The target was a DUF4240 domain-containing protein.

Target sequence: MGLADSIQSVIRDAVGAVVSDPAGRVAVVHRDDVWNLIEEARRTGADPNERLRVLCDRLSTLPLPEIVGFQVGLDEVRRPLDTWVAWAAAARIMGGFCSDDGFWYFQPWVIGLGRDAYERVVADPDALADLPEVRRLAGRPFESWSDAEWPQWEELAYAAAEAYEARTGREDGLEDALDALDIDLPAVPNPPGDSLTDTARARLLPKLHTLFP

Starting minibinder sequence: SNWEGMDALEFYEEAKKAVDEGNYALVREMADYLEKNIEDDEKSIKVFTFFSILVYFMSEAIAKEATEEKEKLLARLMELMDRAFFKVLEVAKR

This is the structural model for those sequences.
């Protein structure tokens, strides 16, 4: 799957509601294109900073509509992680509390762990306890966690906006493009339903409660 | 050339045929026509869509066999598509 397929998917999604034609009937962001970019960066970069640089370099060479499409596709990948159980899992790892911002940047951190890890966590957030990137944090004080180990990756959430700005010189260019296209993406976590009780958290996340007592 | 009257599916089939046959002169003619219409408010989405179709097929052709001619043509098409995209955004903000 090449850049041409990515461009078609992005264009259909970004303008599909405005353009009524047979090719636009399915306005679905192609999730494989987002994962292709994430996985390439993951395999190429040794640490989160290098991986971010690889990703931003790749995004900066794309047509502007494809940069917009990456932001939309990243949100599509993020949504299955936007749950009260996943938030409770993040909080357990981080000492019993995880703010709105903390969870907002935890979600891209999970995405950055790769597609296989992501799918396991979506299916069951307690599976985080089985991941090497989580297990290595257990039993250690927060002061000992390096920046590369910290389970929040804010910069991934802004990669497309930065690439768009680099290409256009327009600081708010990506946000303005999304607004013009009437695409409204979340900026904070908003899980459906009610937050979990302490009893429910312990019952749903037994491995994580054992690992982070 | 009659591209002004085509819908997206018709243009898709014509662009595919031109690129499959290696008829890059025709692809350039399509690009020239579309470029003249970039500033037309009422055609902004159509022009953008047609450029994206050309970029799609040229990218596919380069993936099969890259040549300097194809790469130069794709680079031009991508620049034109970005200009058309800016026009779509401009019209949408009104």
């Amino acid at each position: 799957m090449g850049l041409a397929d990515s461009i078609q998917s992005v264009i259909r999604d970004a303008v599909g509601a405005v353009v009524s034609d047979p090719a636009g009937r399915v306005a679905v962001v192609h999730r494989d294109d987002v994962w292709n970019l994430i996985e390439e960066a993951r395999r190429t970069g040794a640490d989160p900073n290098e991986r971010l640089r690889v990703l931003c370099d790749r995004l900066s060479t794309l047509p502007l509509p494809e940069i917009v499409g990456f932001q939309v596709g990243l949100d599509e990948v993020r949504r299955p992680l936007d749950t009260w159980v996943a938030w409770a899992a993040a909080a357990r790892i981080m000492g019993g509390f995880c703010s709105d911002d903390g969870f907002w940047y935890f979600q891209p951190w999970v995405i950055g762990l790769g597609r296989d890890a992501y799918e396991r966590v979506v299916a069951d957030p307690d599976a985080l306890a089985d991941l090497p990137e989580v297990r290595r944090l257990a039993g250690r004080p927060f002061e000992s966690w390096s920046d590369a180990e910290w389970p929040q990756w804010e910069e991934l959430a802004y990669a497309a906006a930065e690439a768009y700005e680099a290409r256009t010189g327009r600081e708010d260019g990506l946000e303005d493009a999304l607004d013009a296209l009437d695409i409204d993406l979340p900026a904070v976590p908003n899980p459906p339903g009610d937050s979990l009780t302490d009893t429910a958290r312990a019952r749903l996340l037994p491995k994580l409660h054992t690992l982070f007592p | 050339s009659n591209w002004e009257g085509m819908d997206a599916l018709e243009f898709y089939e014509e662009a595919k045929k031109a690129v499959d046959e290696g008829n890059y002169a025709l692809v350039r003619e399509m690009a020239d026509y579309l470029e003249k219409n970039i500033e037309d408010d009422e055609k902004s989405i159509k022009v953008f869509t047609f450029f994206s179709i050309l970029v799609y097929f040229m990218s596919e052709a380069i993936a099969k066999e890259a040549t300097e001619e194809k790469e130069k043509l794709l680079a031009r098409l991508m620049e034109l598509m970005d200009r058309a995209f800016f026009k779509v955004l401009e019209v949408a903000k009104r």

All structures and binding effects were computed rather than measured, and may be mistaken.

Bearing p.Ile45Met and p.Phe85Tyr, the binder was predicted to bind the target less strongly. Its Phe85, on helix 4, had nestled among target Leu64, Pro65, Val68 and Leu181, while its Ile45, on helix 3, had only grazed target Val19. The variant could not be placed reliably on the target. A tyrosine hydroxyl may have been costly to bury among nonpolar side chains, though the two mutations were not separated. The starting design remained the incumbent, the best so far and the basis for the next variant.

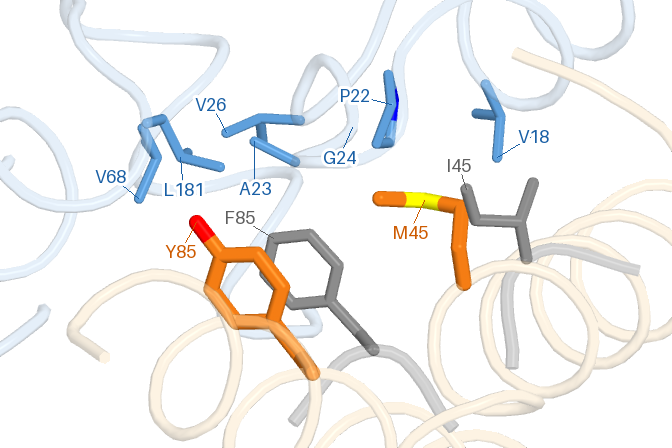
The p.Phe85Tyr and p.Ile45Met mutations, with old side chains in gray, new ones in orange, and target residues including Val18, Val68 and Leu181 in blue. Here and below, any dashes link polar atoms that lie close in one sampled model; the text follows the consensus of the predictions, so the two can differ.

The predicted binding call for p.Met81Phe with p.Asp82Phe was a loss. On binder helix 4, Met81 had rested against target Pro63, and Asp82 had formed a hydrogen bond to the backbone of target Leu64 and a salt bridge with target Arg167. No dependable bound structure emerged, but phenylalanine can supply neither polar interaction, which offered a likely explanation.

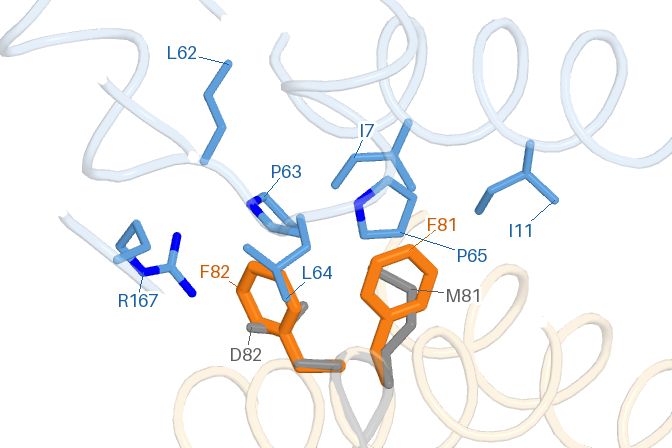
The p.Asp82Phe and p.Met81Phe mutations laid onto the incumbent's pose, with target Pro63, Leu64 and Arg167.

All told, the variant with p.Met81Phe and p.Ala92Trp was expected to bind more weakly. Binder Ala92, near the end of helix 4, had met target Ala180, and the new contacts were uncertain. Both mutations introduced rigid aromatic bulk, so crowding at either site was plausible.

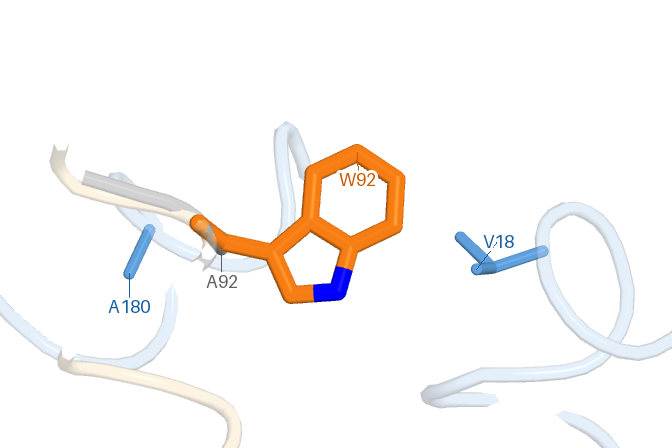
The p.Ala92Trp mutation overlaid on the incumbent's pose, with target Val18 and Ala180.

Carrying p.Asp82Val and p.Phe85Trp, the binder was predicted to bind far less strongly. Its position on the target was left unresolved. Valine removed the carboxylate that had engaged target Leu64 and Arg167, and tryptophan may have overfilled the space that held binder Phe85.

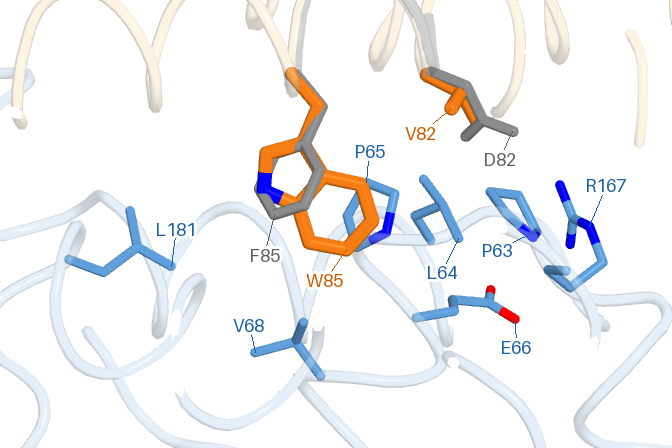
The p.Phe85Trp and p.Asp82Val mutations on the incumbent's pose, with target Leu64, Val68, Arg167 and Leu181.

The computed call for p.Lys93Phe was a loss of binding. Binder Lys93 had lain against target Ala180 at the tip of helix 4, and the variant gave no trustworthy pose. That position may have suited a flexible, water-compatible side chain better than a ring, but the old contact alone did not explain the result.

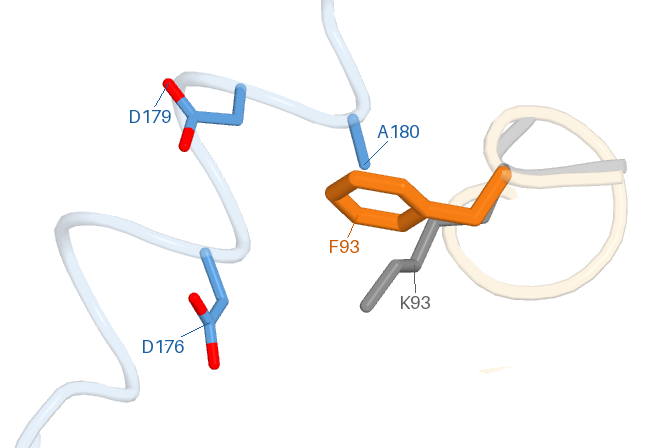
The p.Lys93Phe mutation laid onto the incumbent's pose, with target Asp176, Asp179 and Ala180.

Overall, the p.Phe85Val variant was modelled as binding more weakly. Although its placement was uncertain, this lone mutation showed that binder Phe85 mattered in itself. Short, branched valine probably could not span the patch from target Leu64 to Leu181 as the ring had, and it is also less comfortable in a helix.

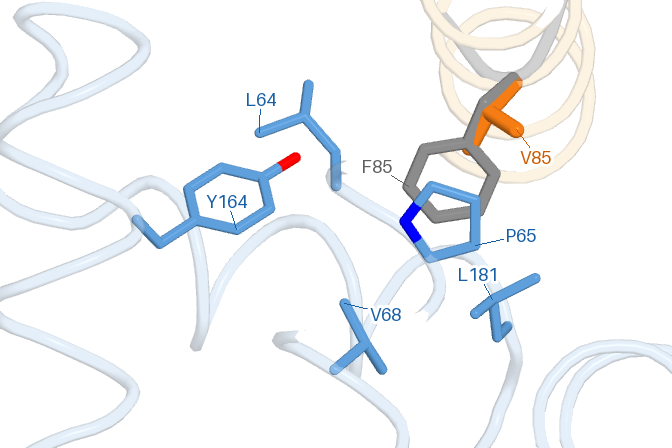
The p.Phe85Val mutation on the incumbent's pose, with target Leu64, Pro65, Val68 and Leu181.

Bearing p.Phe86Leu, the binder was predicted to bind far more strongly. Its Phe86, on helix 4, had touched target Leu64 and Arg170, whereas leucine kept only the Leu64 contact. The binder shifted, bringing its Tyr12 on helix 1 and Tyr56 on helix 3 against target Ala14. A smaller side chain that was still hydrophobic may have let the helices seat better, even at the price of a contact. This variant became the incumbent.

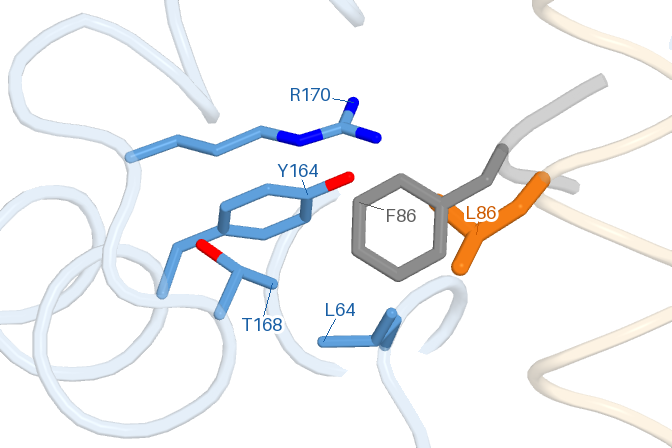
The p.Phe86Leu mutation with target Leu64, Tyr164, Thr168 and Arg170.

The predicted binding call for p.Tyr56Met with p.Lys93Val was essentially no change. Binder Tyr56 had leaned on target Ala14 and Val15, but methionine found no lasting partner as the pose moved. Binder Val93 kept the contact with target Ala180 while removing a positive charge near target Arg170. The effects may have cancelled, or both may have been small. Neither mutation was kept.

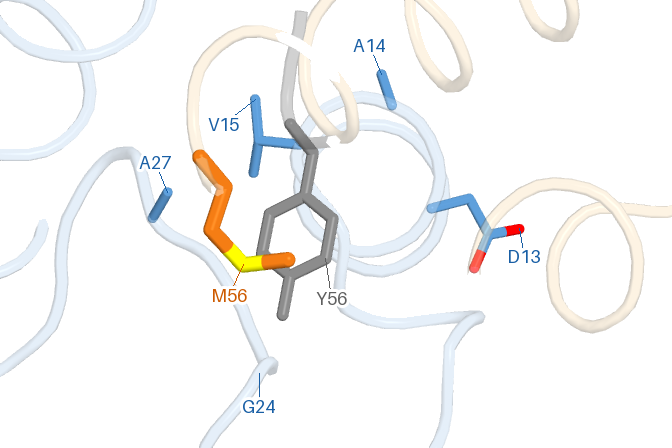
The p.Tyr56Met mutation with target Asp13, Ala14 and Val15.

All told, the variant with p.Tyr56Arg and p.Leu86Arg was expected to bind much more weakly. Binder Arg56 gave up target Ala14 and Val15 for a glancing touch on target His30, and binder Tyr12 also left Ala14 in the altered pose. Binder Arg86 still reached target Leu64. Both mutations put charge where the partners had been nonpolar, which probably carried a cost in shedding water.

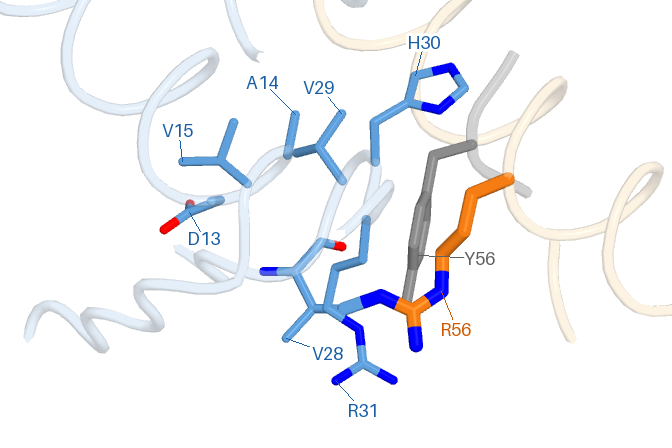
The p.Tyr56Arg mutation with target Ala14, Val15 and His30.

With p.Tyr12Phe and p.Phe85Ala, the binder was computed to bind far less strongly. No reliable complex was obtained. Binder Tyr12, which had contacted target Val10 and Ala14, lost only a hydroxyl, while binder position 85 lost its whole ring. Given the earlier valine result, the uncovered hydrophobic patch was the likelier cause.

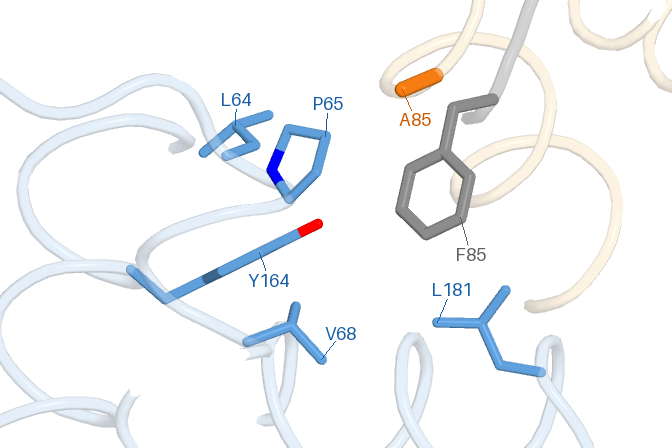
The p.Phe85Ala mutation with target Leu64, Pro65, Val68 and Leu181.

The modelled binding call for p.Met78Phe was little or no change. On binder helix 4, phenylalanine sat against the target's loop residue Pro63 just as methionine had, suggesting that either nonpolar side chain served. The pose moved and binder Tyr12 and Tyr56 parted from target Ala14, so those contacts appeared dispensable. The incumbent stayed.

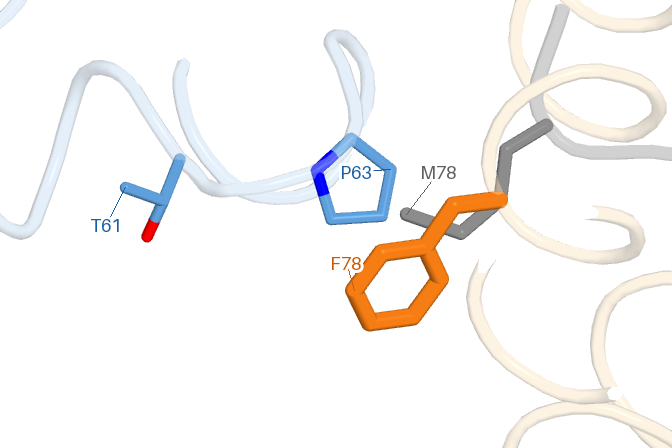
The p.Met78Phe mutation with target Thr61 and Pro63.

Taken together, p.Asp82Ile and p.Phe85Leu gave a variant predicted to bind much more weakly. Its contacts could not be assigned with confidence. Isoleucine could not reproduce the polar links to target Leu64 and Arg167, and leucine lacked the broad, flat face of binder Phe85. Hydrophobicity alone seemed insufficient for this pair of positions.

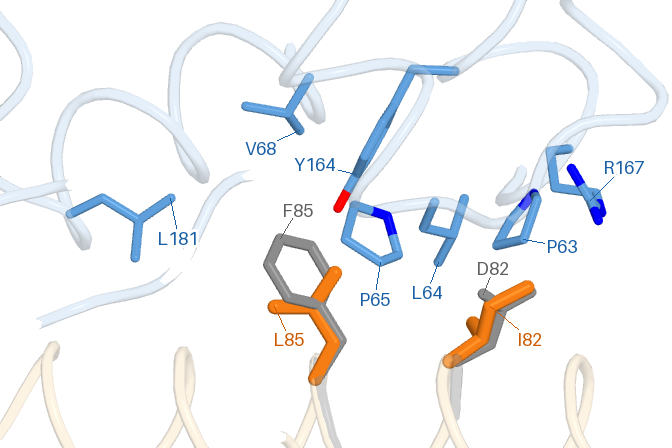
The p.Asp82Ile and p.Phe85Leu mutations overlaid on the incumbent's pose, with target Leu64, Pro65, Arg167 and Leu181.

Bearing p.Ser59Lys and p.Lys93Arg, the binder was predicted to bind more strongly. Its Ser59, on helix 3, had lacked a consistent partner, but the longer, positively charged lysine formed a salt bridge with target Glu66. Binder Arg93 behaved much like the lysine before it, touching target Ala180 and lying near the like charge of target Arg170. The pose adjusted, and binder Tyr12 left target Ala14. The new salt bridge was the most evident explanation, although no variant isolated it. Both mutations joined p.Phe86Leu in the incumbent.

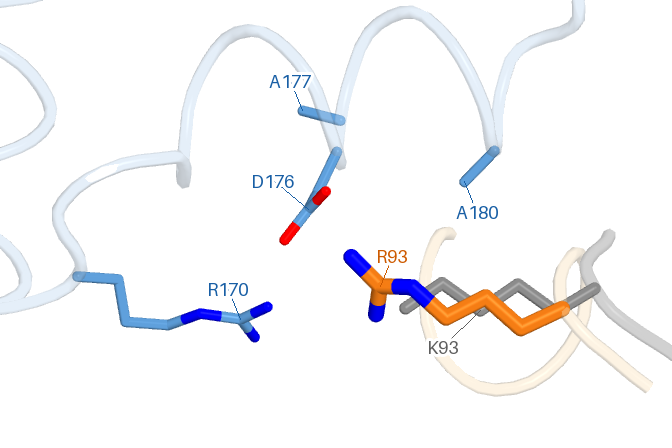
The p.Lys93Arg mutation with target Arg170, Asp176, Ala177 and Ala180.

The computed binding call for p.Met81Gln with p.Phe85Ile was a large loss. In the incumbent, binder Met81 had covered target Pro63 and Pro65, next to the patch held by binder Phe85. The variant had no well-defined pose. A polar amide may have matched the prolines poorly, and branched isoleucine probably shared valine's shortcomings at position 85.

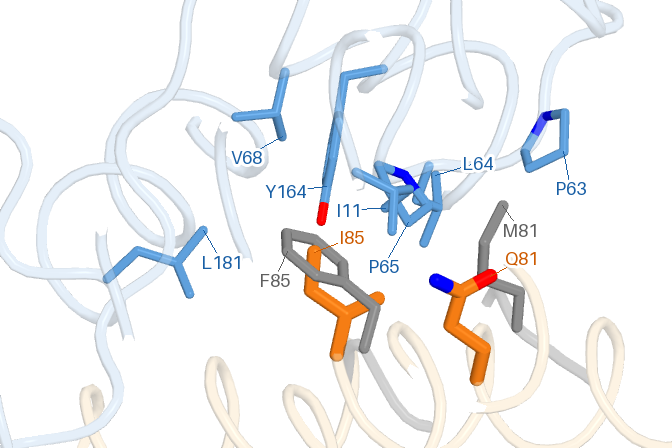
The p.Phe85Ile and p.Met81Gln mutations with target Pro63, Leu64, Pro65 and Leu181.

On balance, the p.Phe48Arg variant was expected to bind more weakly. Arginine on binder helix 3 preserved the phenylalanine's contact with target Pro65, but the binder moved and its Asp82 lost touch with target Pro63. Proline offers nothing to compensate a charge, so the retained contact was probably a poorer one.

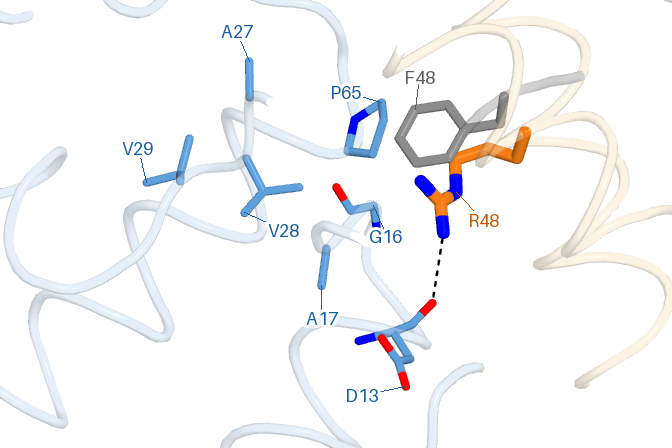
The p.Phe48Arg mutation with target residues including Asp13, Ala17 and Pro65.

Carrying p.Tyr12Ala and p.Met81Leu, the binder was modelled as binding more strongly. Its Tyr12 had no longer held a stable contact, and alanine only brushed target Val18 in the shifted pose. Binder Leu81 met target Pro63 and Pro65, as methionine had. The contacts therefore did not explain the gain. Less flexible leucine may have fitted the prolines better, or removing the tyrosine may have eased the approach. Both mutations passed into the new incumbent.

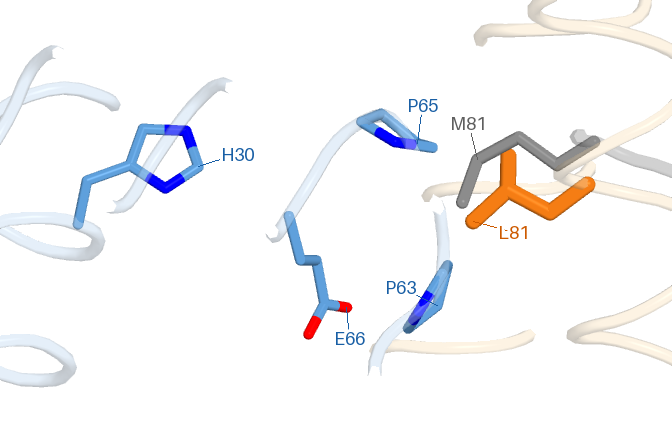
The p.Met81Leu mutation with target His30, Pro63, Pro65 and Glu66.

The predicted binding call for p.Lys59Ala with p.Phe85Asn was a heavy loss. No convincing bound arrangement was found. Alanine could not maintain the salt bridge to target Glu66, and asparagine offered a small polar group to the nonpolar patch around target Val68 and Leu181. Either could have contributed.

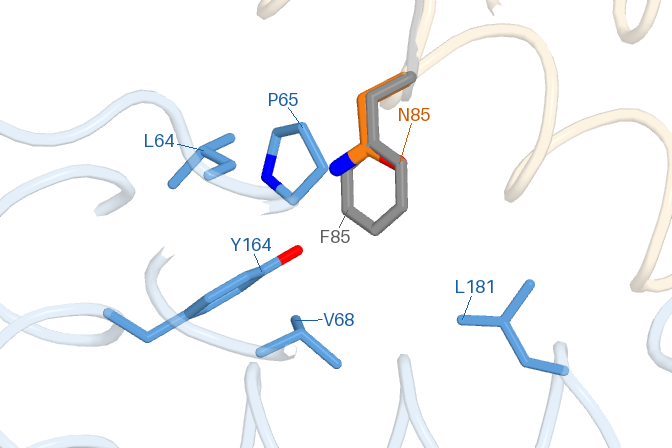
The p.Phe85Asn mutation on the incumbent's pose, with target Leu64, Pro65, Val68 and Leu181.

All told, the variant with p.Lys16Ile and p.Asp82Ala was predicted to bind far more weakly. Binder Lys16, on helix 1, had merely skimmed target Val18, whereas binder Asp82 had lain against target Pro63 and Leu64 and made its hydrogen bond and salt bridge. The new pose was uncertain, but losing the aspartate seemed the more probable cause. The incumbent was retained.

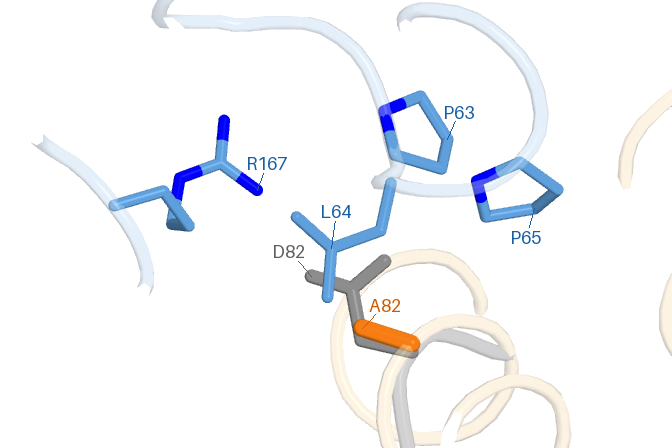
The p.Asp82Ala mutation laid onto the incumbent's pose, with target Pro63, Leu64, Pro65 and Arg167.

The best design of the series combined p.Tyr12Ala, p.Ser59Lys, p.Met81Leu, p.Phe86Leu and p.Lys93Arg. It was predicted to bind far more strongly than the starting design, through a confidently modelled interface.

Final sequence: SNWEGMDALEFAEEAKKAVDEGNYALVREMADYLEKNIEDDEKSIKVFTFFSILVYFMKEAIAKEATEEKEKLLARLMELLDRAFLKVLEVARR

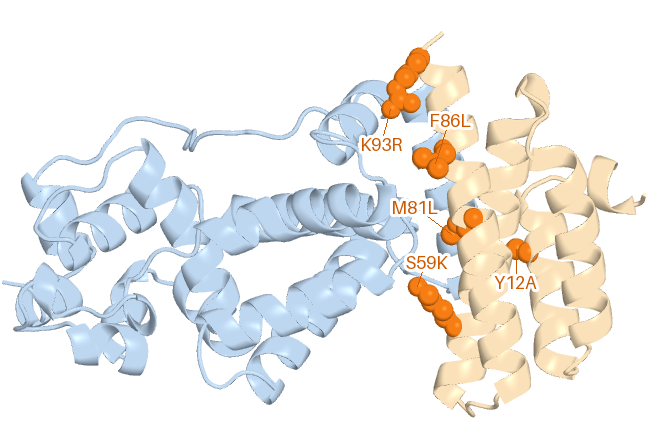
The whole final complex, with the target in pale blue, the binder in pale orange and the side chains that differ from the start as orange spheres.

The predictions favored a binder whose helix 4 laid a mostly nonpolar face across target Pro63, Leu64, Pro65 and their neighbors. At its center, binder Phe85 covered the hydrophobic patch extending to target Val68 and Leu181, and binder Asp82 engaged the target's Leu64 backbone and Arg167. Every variant that replaced either fared worse, although Asp82 was never changed alone. Leucine at binder position 86 gave the clearest predicted benefit. Facing the target's prolines, the models favored leucine or methionine at binder position 81 and accepted methionine or phenylalanine at 78. Farther along, binder Leu89 met target Ala177, Ala180 and Leu181, with the small binder Ala92 also against Ala180.

Helix 3 supplied the rest of the final interface. Binder Ile45 lay against target Leu3 and Ile7, binder Phe48 against target Ile7 and Pro65, and binder Ile53 and Phe57 against target Ala14 and Val18, respectively. Beside this nonpolar surface, the favored design placed a positive side chain, Lys59, within reach of target Glu66, and it needed no large residue at binder position 12.

The predictions argued directly against arginine at binder position 48, valine at 85, and phenylalanine at 86 or 93. Paired mutations also cast doubt on arginine at 56 or 86, phenylalanine or glutamine at 81, and tryptophan at 92. What they favored overall was a well-sized hydrophobic side chain at each nonpolar site, a phenyl ring at binder position 85, and charges placed opposite target Arg167 and Glu66.